# Design review: a nanobody against a Sutterellaceae KTSC domain

The starting design is a 123-residue nanobody that rests all three of its binding loops (CDRs) on a KTSC domain-containing protein from Sutterellaceae. Every structure here is modelled, and every verdict on binding is a prediction drawn from those models rather than a measurement.

Target sequence: MQRRPIRRGGILSAGYDPERRQLDIEFDTHRIMRYEDVGQEVADRFLTSAAPASYFADEIDGEYPAHEVNSKEARSASPAPRKKGVPEELKRLFGDA

Starting design: QVQLVETGGGLVQAGGSLRLSCAASGSTSSIKAMGWFRQAPGKEREFVATIKLKGGRTYYADSVKGRFTISRDNGKNMVYLQMHSLKPEDTAIYYCAALRFFRSLPLNDPDYWGQGTQVTVSS

The two are predicted to dock like this:
Amino acid sequence: MQRRPIRRGGILSAGYDPERRQLDIEFDTHRIMRYEDVGQEVADRFLTSAAPASYFADEIDGEYPAHEVNSKEARSASPAPRKKGVPEELKRLFGDA
Amino acid sequence: QVQLVETGGGLVQAGGSLRLSCAASGSTSSIKAMGWFRQAPGKEREFVATIKLKGGRTYYADSVKGRFTISRDNGKNMVYLQMHSLKPEDTAIYYCAALRFFRSLPLNDPDYWGQGTQVTVSS
Repeated sequence: MQRRPIRRGGILSAGYDPERRQLDIEFDTHRIMRYEDVGQEVADRFLTSAAPASYFADEIDGEYPAHEVNSKEARSASPAPRKKGVPEELKRLFGDA
Repeated sequence: QVQLVETGGGLVQAGGSLRLSCAASGSTSSIKAMGWFRQAPGKEREFVATIKLKGGRTYYADSVKGRFTISRDNGKNMVYLQMHSLKPEDTAIYYCAALRFFRSLPLNDPDYWGQGTQVTVSS
């Protein structure tokens, strides 16, 4: 997924993948965290917030499964965008990744 | 600008208890978590515990789980570290920290630090 610059409150950039429901946030330490199971509404509120660092701290941080990703994982493209009419069995999680 | 003041350090026997306090003052609106780090002589500073100010969610280093409890004062930027079953290896300078993010603590430097308070656990 692509991230857009934020450069406020300790966040450098963030991006959202609606098909995978993944929110990636790059912090001023240059570490990238991927938040799983993030809904479109939450991601939109974060990305359009006048205070995105505060929204993240209050509503996202510690509230979603998350793991660190490296620059290669964060930039890796999925195959060509999947069409909604071609369902693919997705990874089913019984716990954390 | 945030100022952090630690209190409650001292000398205690192994197996004993201490309670550290930290007061944050100044421009605290961006602070979303507070926590404790420690540094033993000749070692790097290490994470101890953090608390999310909204909701009170806590996170602990494995070495202190079950022995230390972090808590906060309602309506104040006050954080406490209750330490039980203290061991000589807990001897360190304990630093209060103020942070913008709760989960980034173990891997990131905090935004603000106190001057530290000495905890010494004798055998």

Numbering is sequential along each chain, without an antibody scheme. In CDR1, K32 lies against target S54 and A57 and pairs with target D58. In CDR2, K52 and R57 form salt bridges with target E63, and K54 with target E59. In CDR3, R100 pairs with target D28, F101 sits against target F27, F56 and A57, and the backbones of F102 and R103 hydrogen-bond to target D61. Each round makes substitutions in the working design, the best binder so far.

## CDR3 and its CDR1 neighbour

Round 1 combines L99→S, F102→Y and N108→D, and the predicted effect is negative. Of these residues only F102 has steady contacts beforehand, both leaning on target D61 and bonding to it through the backbone. The variant cannot be placed reliably on the target, so the contacts do not reveal which substitution is responsible.

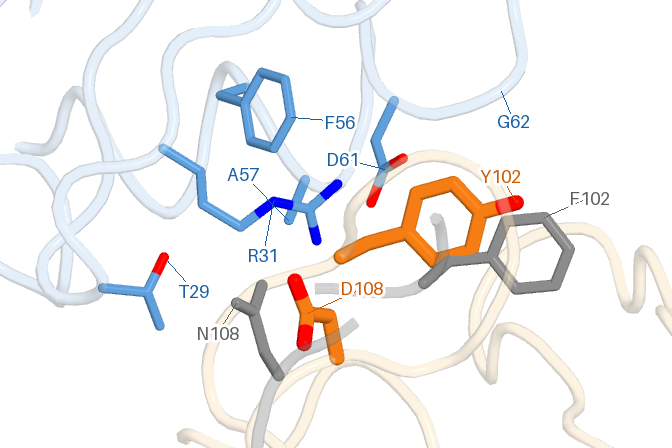
F102→Y and N108→D laid onto the earlier pose near target T29, R31 and D61, with old side chains gray, new ones orange and target residues blue. Here and below, any dashes link polar atoms that lie close in one sampled model; the text counts only contacts that most of the models share.

Round 2, with F101→L, L107→Y and N108→D, is predicted to be harmful. Binder positions 107 and 108 start without a regular partner, whereas F101 occupies the patch of target F27, F56 and A57. Leucine may fill that aromatic site less well, but the variant has no dependable pose in which to check.

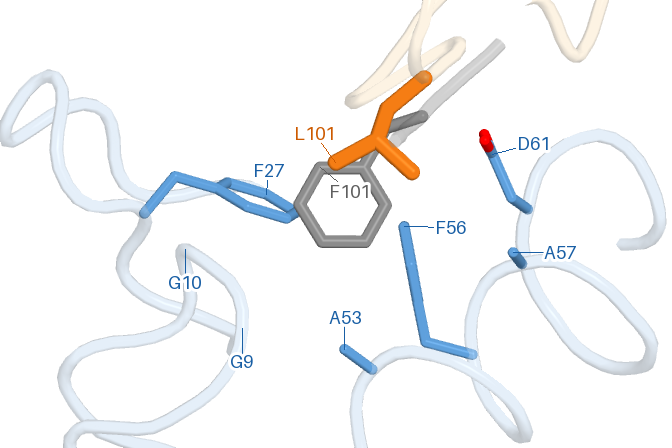
F101→L beside target F27, F56 and A57.

In round 3, K32→N and F102→W have a negative predicted effect. Asparagine lacks the charge that pairs K32 with target D58, and tryptophan puts a larger ring where F102 meets target D61. Either could explain why the binder's placement becomes uncertain.

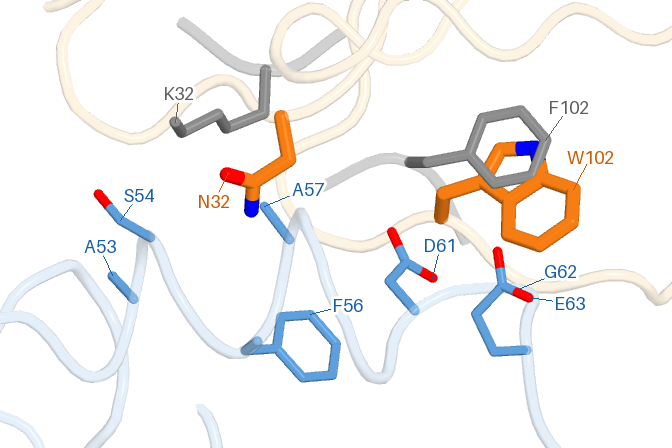
K32→N and F102→W with target S54, A57 and D61.

Round 4 tries R100→G alone, which is predicted to be harmful. Glycine cannot keep the salt bridge to target D28, and no convincing pose emerges. The cause may be the missing charge, a more flexible loop, or both. The starting design remains the working design.

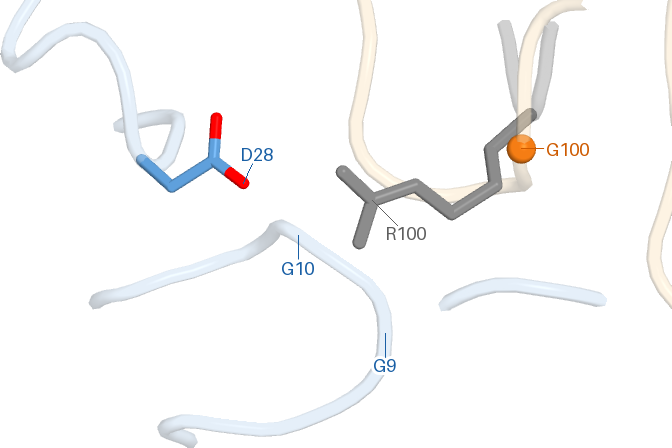
R100→G laid onto the earlier pose, near target G9, G10 and D28.

## CDR3 around target M33 and F94

Round 5 introduces R103→S, P106→L and L107→F, and the predicted effect is strongly positive. S103 keeps the backbone bond to target D61, adds hydrogen bonds to target Y35 and D61, and touches target F94. Binder positions 106 and 107, previously without steady contacts, join the interface: L106 nestles against target M33, L90 and F94, while F107 covers target R31, M33 and E68.

The binder also shifts, bringing K32 against target D58. A small polar residue near new hydrophobic packing plausibly suits this surface, although no single substitution can take the credit. All three are carried forward.

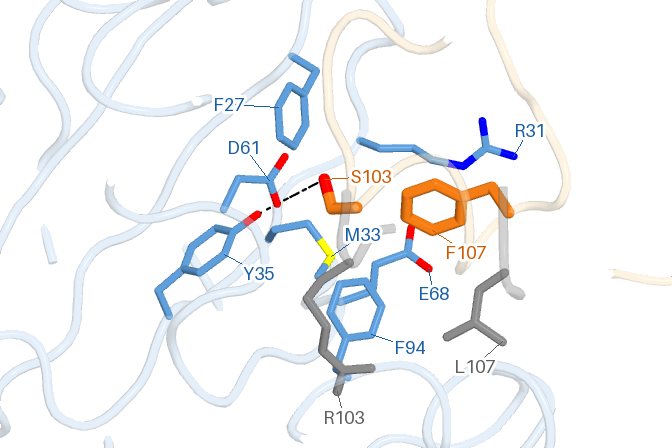
R103→S and L107→F, with the old binder laid onto the new pose, among target R31, M33, Y35, D61 and E68.

Round 6 pairs T58→R with L106→D and is predicted to be very harmful. Binder position 58 has no steady contact in either form. D106 gives up target M33, L90 and F94 and only grazes target R31, probably because a carboxylate is poorly suited to a nonpolar patch. The pose moves, costing K32 its packing against target D58 and F101 the contacts it has in the working design with target G10 and I11.

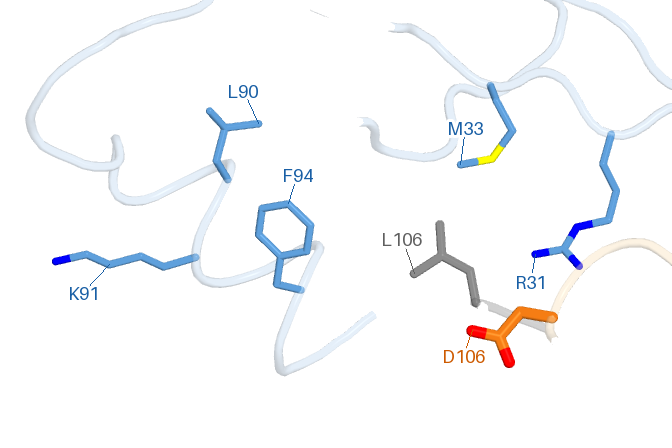
L106→D near target R31, M33, L90 and F94.

For Y59→K, F101→N and L106→V in round 7, the predicted effect is strongly negative. Binder Y59 only brushes target G62 and L93, but F101 and L106 each fill a hydrophobic site. Making one polar and shortening the other likely weakens both sites, though the resulting pose is too uncertain to confirm it.

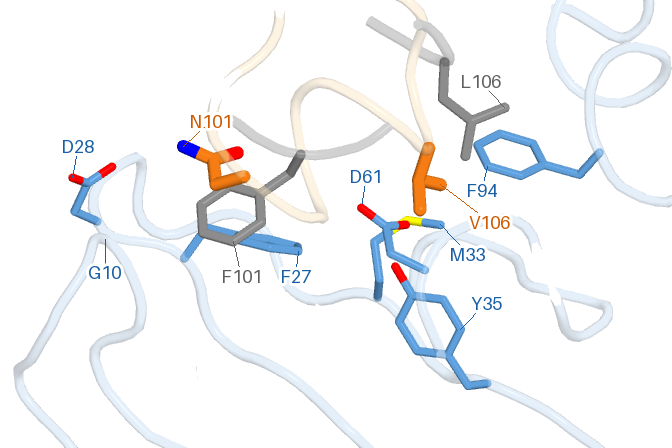
F101→N and L106→V laid onto the earlier pose, with target G10, F27, M33 and F94.

Round 8 makes R57→K and S103→W, which together are predicted to be harmful. K57 preserves the salt bridge to target E63. W103 keeps its backbone bond and spreads over target F27, R31, M33, F56, D61 and F94, but forfeits serine's hydrogen bonds to target Y35 and D61. As the binder shifts, K54 replaces K32 as the charge partner of target D58, Y59 reaches target L90, and F101 leaves target A57. The extra packing apparently does not repay what the bulky ring disturbs.

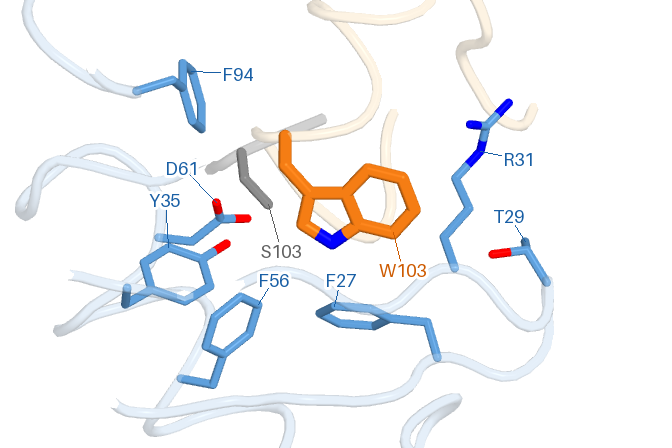
S103→W among target F27, R31, Y35, F56, D61 and F94.

## The interface rim and the centre at target D61

Round 9 brings Y59→L and D109→E, and is predicted to be helpful. L59 exchanges tyrosine's glancing contacts for packing against target E89. Where D109 hardly reaches target R31, E109 lies against it and forms a salt bridge, presumably thanks to its extra methylene. Either change could account for the gain, and both enter the working design.

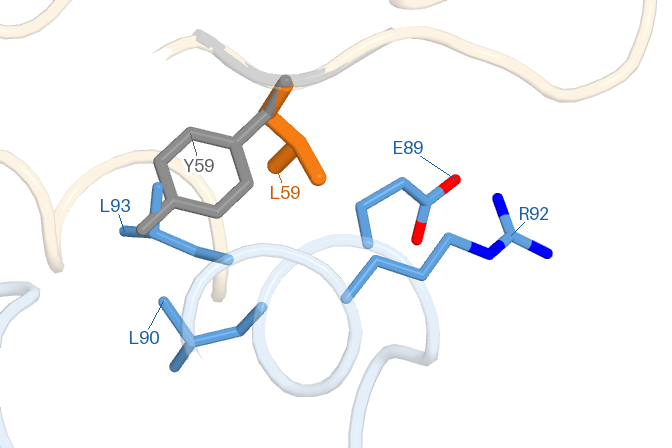
Y59→L, with the old binder laid onto the new pose, beside target E89, L90, R92 and L93.

In round 10, K32→L and S103→A are predicted to be very harmful. Leucine can supply neither the hydrogen bond to target S54 nor the salt bridge to target D58, and alanine has no hydroxyl for target Y35 and D61. Removing polar anchors from separate loops may be why the variant finds no reliable placement.

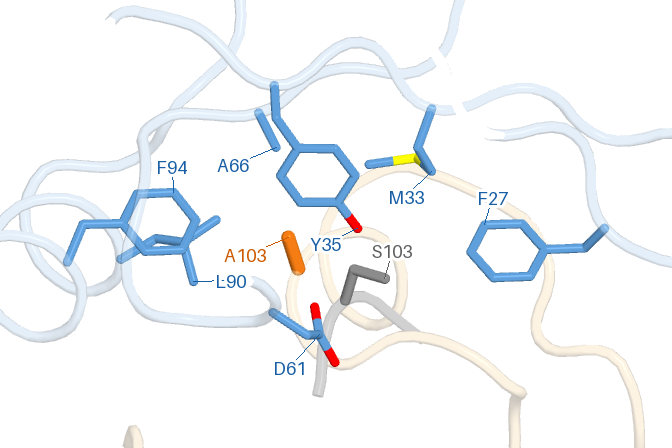
S103→A near target Y35, D61 and F94.

Round 11 combines L59→Y, F102→H and S103→G, with a strongly negative predicted effect. The restored Y59 bonds to the backbone of target G62 and touches target L93. H102 retains phenylalanine's contacts with target D61 and L93, while G103 keeps only its backbone bond to target D61. Elsewhere, binder F47 and L105 gain contact with target L93, and K32 stops packing against target D58. The missing serine hydroxyl is a reasonable suspect, but its effect is not isolated.

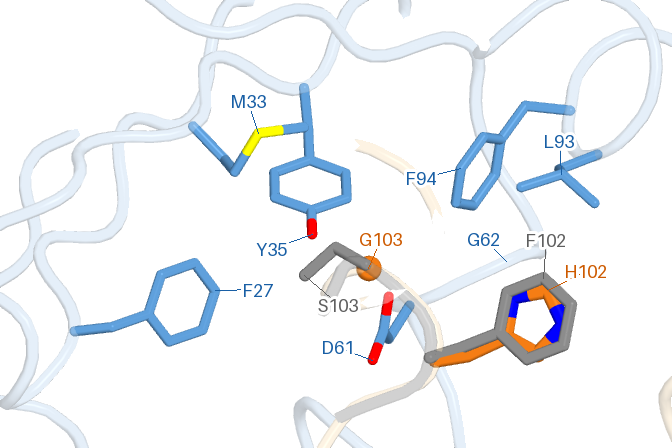
F102→H and S103→G with target Y35, D61, G62 and L93.

The substitutions of round 12, K52→N, R57→K and F101→N, are predicted to be very harmful. In the working design, K52 bonds to the backbone of target A57, D58 and D61 and shares target E63 with binder R57. Asparagine is shorter and neutral, and at binder position 101 it also replaces a ring in a hydrophobic site. The variant has no trustworthy pose to separate these possible costs.

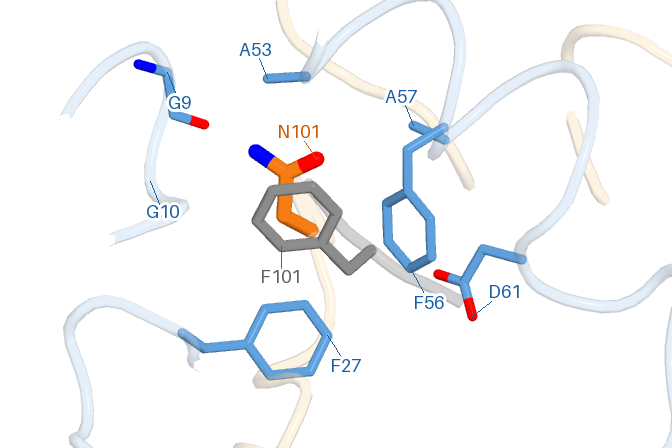
F101→N laid onto the earlier pose, near target G10, F27, F56 and A57.

Round 13 changes only L106→R, and the predicted effect is strongly negative. Leucine's packing against target M33 and L90 disappears, arginine finds no lasting partner, and binder S103 loses its hydrogen bond to target Y35. Together with the aspartate in round 6, this suggests that the site favors a hydrophobic side chain over either charge.

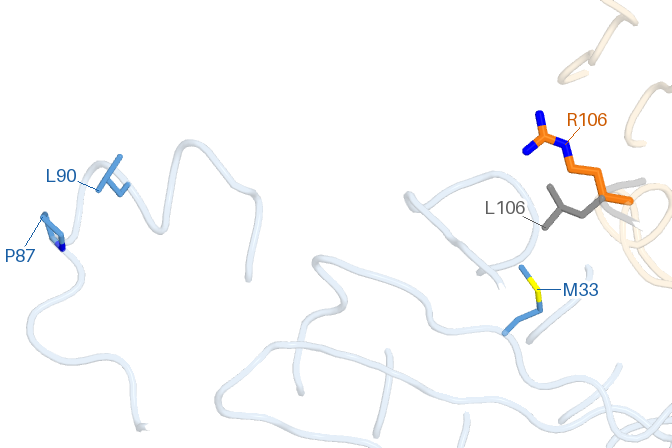
L106→R beside target M33, P87 and L90.

## CDR2 and CDR3 along the target helices

Round 14 tries K54→Y and T58→F, which are predicted to be harmless but bring no clear gain. Y54 stays against target D58 and replaces the salt bridge to target E59 with packing and a hydrogen bond, apparently an even trade. F58, like the threonine before it, has no steady partner, while binder L59 picks up target L93. Neither substitution is kept.

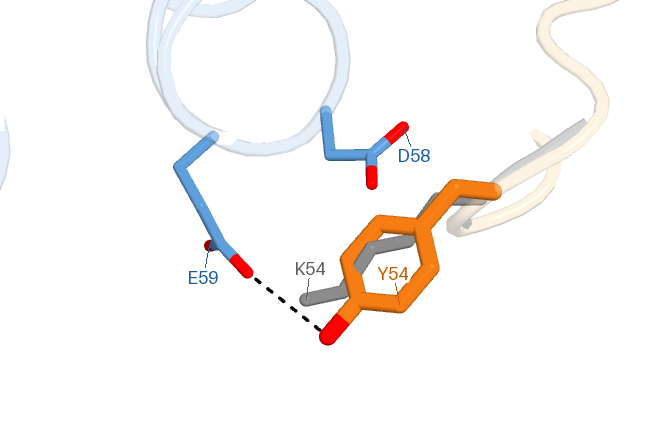
K54→Y with target D58 and E59.

In round 15, F102→A on its own has a negative predicted effect. The backbone bond to target D61 survives, but packing against target L93 is lost, as are the side-chain hydrogen bonds from binder S103 to target Y35 and D61. A new contact between binder L105 and target L90 does not compensate. The ring seems both to touch the target and to help position its neighbour.

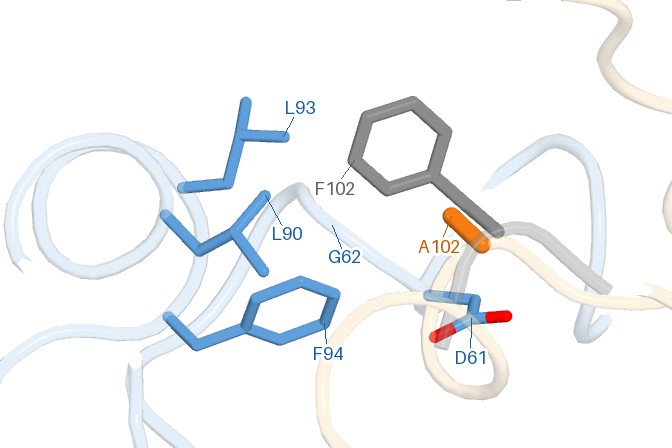
F102→A near target D61, G62, L93 and F94.

Round 16 makes the single substitution L59→P, and it is predicted to be helpful. Leucine touches target E89, whereas proline lies against E89, L90 and L93 of that target helix. Binder R57 also gains packing against target E63, and L105 against target L90. The compact, rigid ring may let the helix settle more snugly than leucine or tyrosine does. P59 joins the working design.

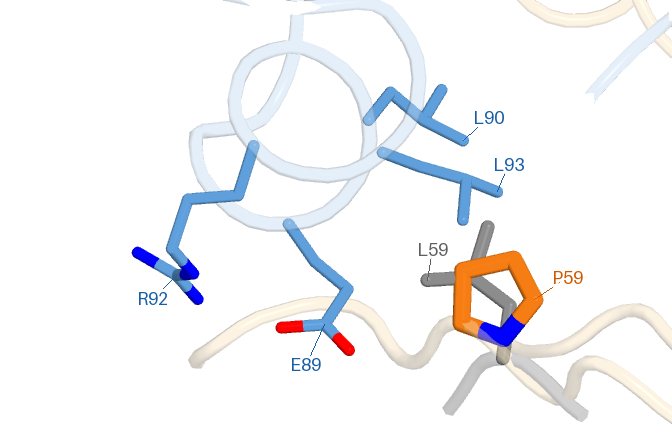
L59→P beside target E89, L90, R92 and L93.

For round 17, F101→Y with L105→M, the predicted effect is strongly negative. Beforehand, F101 is surrounded by target G10, I11, F27, F56 and A57, and L105 touches target L90. Afterwards the binder cannot be placed with confidence. The site around F101 may have no room or partner for a hydroxyl, although methionine could also contribute.

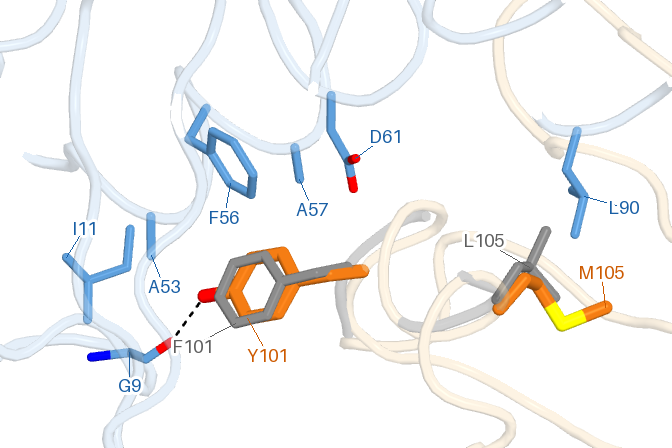
F101→Y and L105→M with target I11, F56, A57 and L90.

Round 18 combines K54→H, F101→Y and F107→D, and is predicted to be very harmful. Histidine is unlikely to keep the salt bridge to target E59, and tyrosine again adds a hydroxyl at a nonpolar site. Aspartate removes the ring lying over target R31, M33 and E68, and might repel that glutamate. Without a credible pose, these explanations remain conjecture.

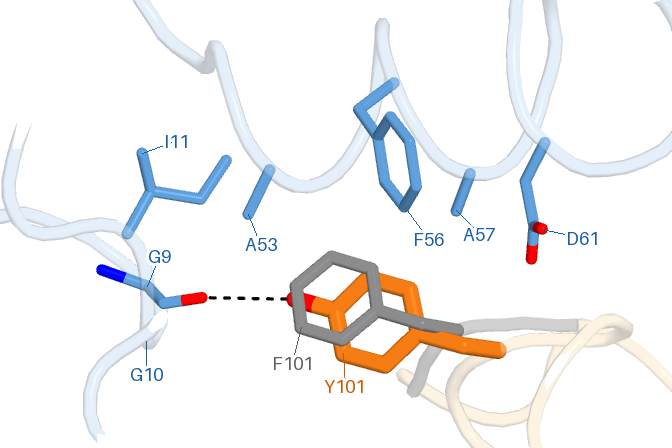
F101→Y among target G10, I11, F56 and A57.

## The whole interface

The best design overall comes from round 16. It differs from the start by Y59→P, R103→S, P106→L, L107→F and D109→E, has a confidently modelled interface, and is predicted to bind far better.

Final design: QVQLVETGGGLVQAGGSLRLSCAASGSTSSIKAMGWFRQAPGKEREFVATIKLKGGRTPYADSVKGRFTISRDNGKNMVYLQMHSLKPEDTAIYYCAALRFFSSLLFNEPDYWGQGTQVTVSS

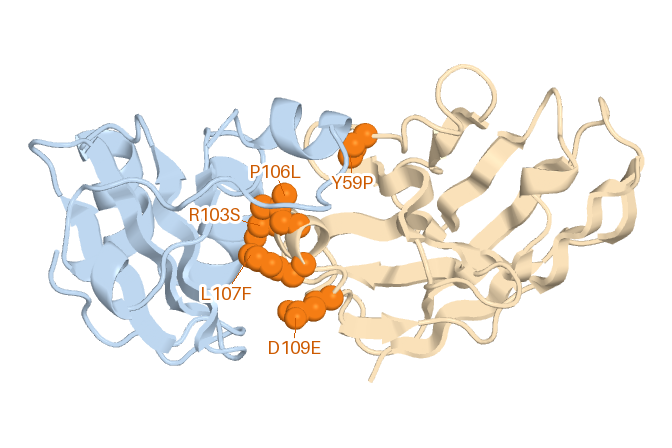
The final complex, with the target pale blue, the binder pale orange and side chains that differ from the start as orange spheres.

The predictions favor a CDR3 that surrounds a small polar residue with hydrophobic ones. Binder F101 fills the site at target F27 and F56, F102 rests on target L93 and F94, L106 meets target M33 and F94, and F107 covers target R31, M33 and E68. Among them, S103 offers a hydroxyl to target Y35 and D61. Single substitutions support F102 and L106 directly, while the case for F101, S103 and F107 rests on contacts and combined changes.

Around this core, the models favor complementary charges: binder K32, K52, R57 and R100 facing target D58, E63 and D28, and binder E109 facing target R31. Proline is the preferred residue among those tried at binder position 59, beside the target helix that framework F47 and K65 also touch. Binder position 54 appears to accept lysine or tyrosine, and position 58 makes no steady contact in any form tried.

The predictions argue against a charge at binder position 106 and against trimming the side chains at 100 or 102. With less certainty, they also disfavor replacing K32 or F101, even conservatively in the latter case, and removing the hydroxyl or adding bulk at 103.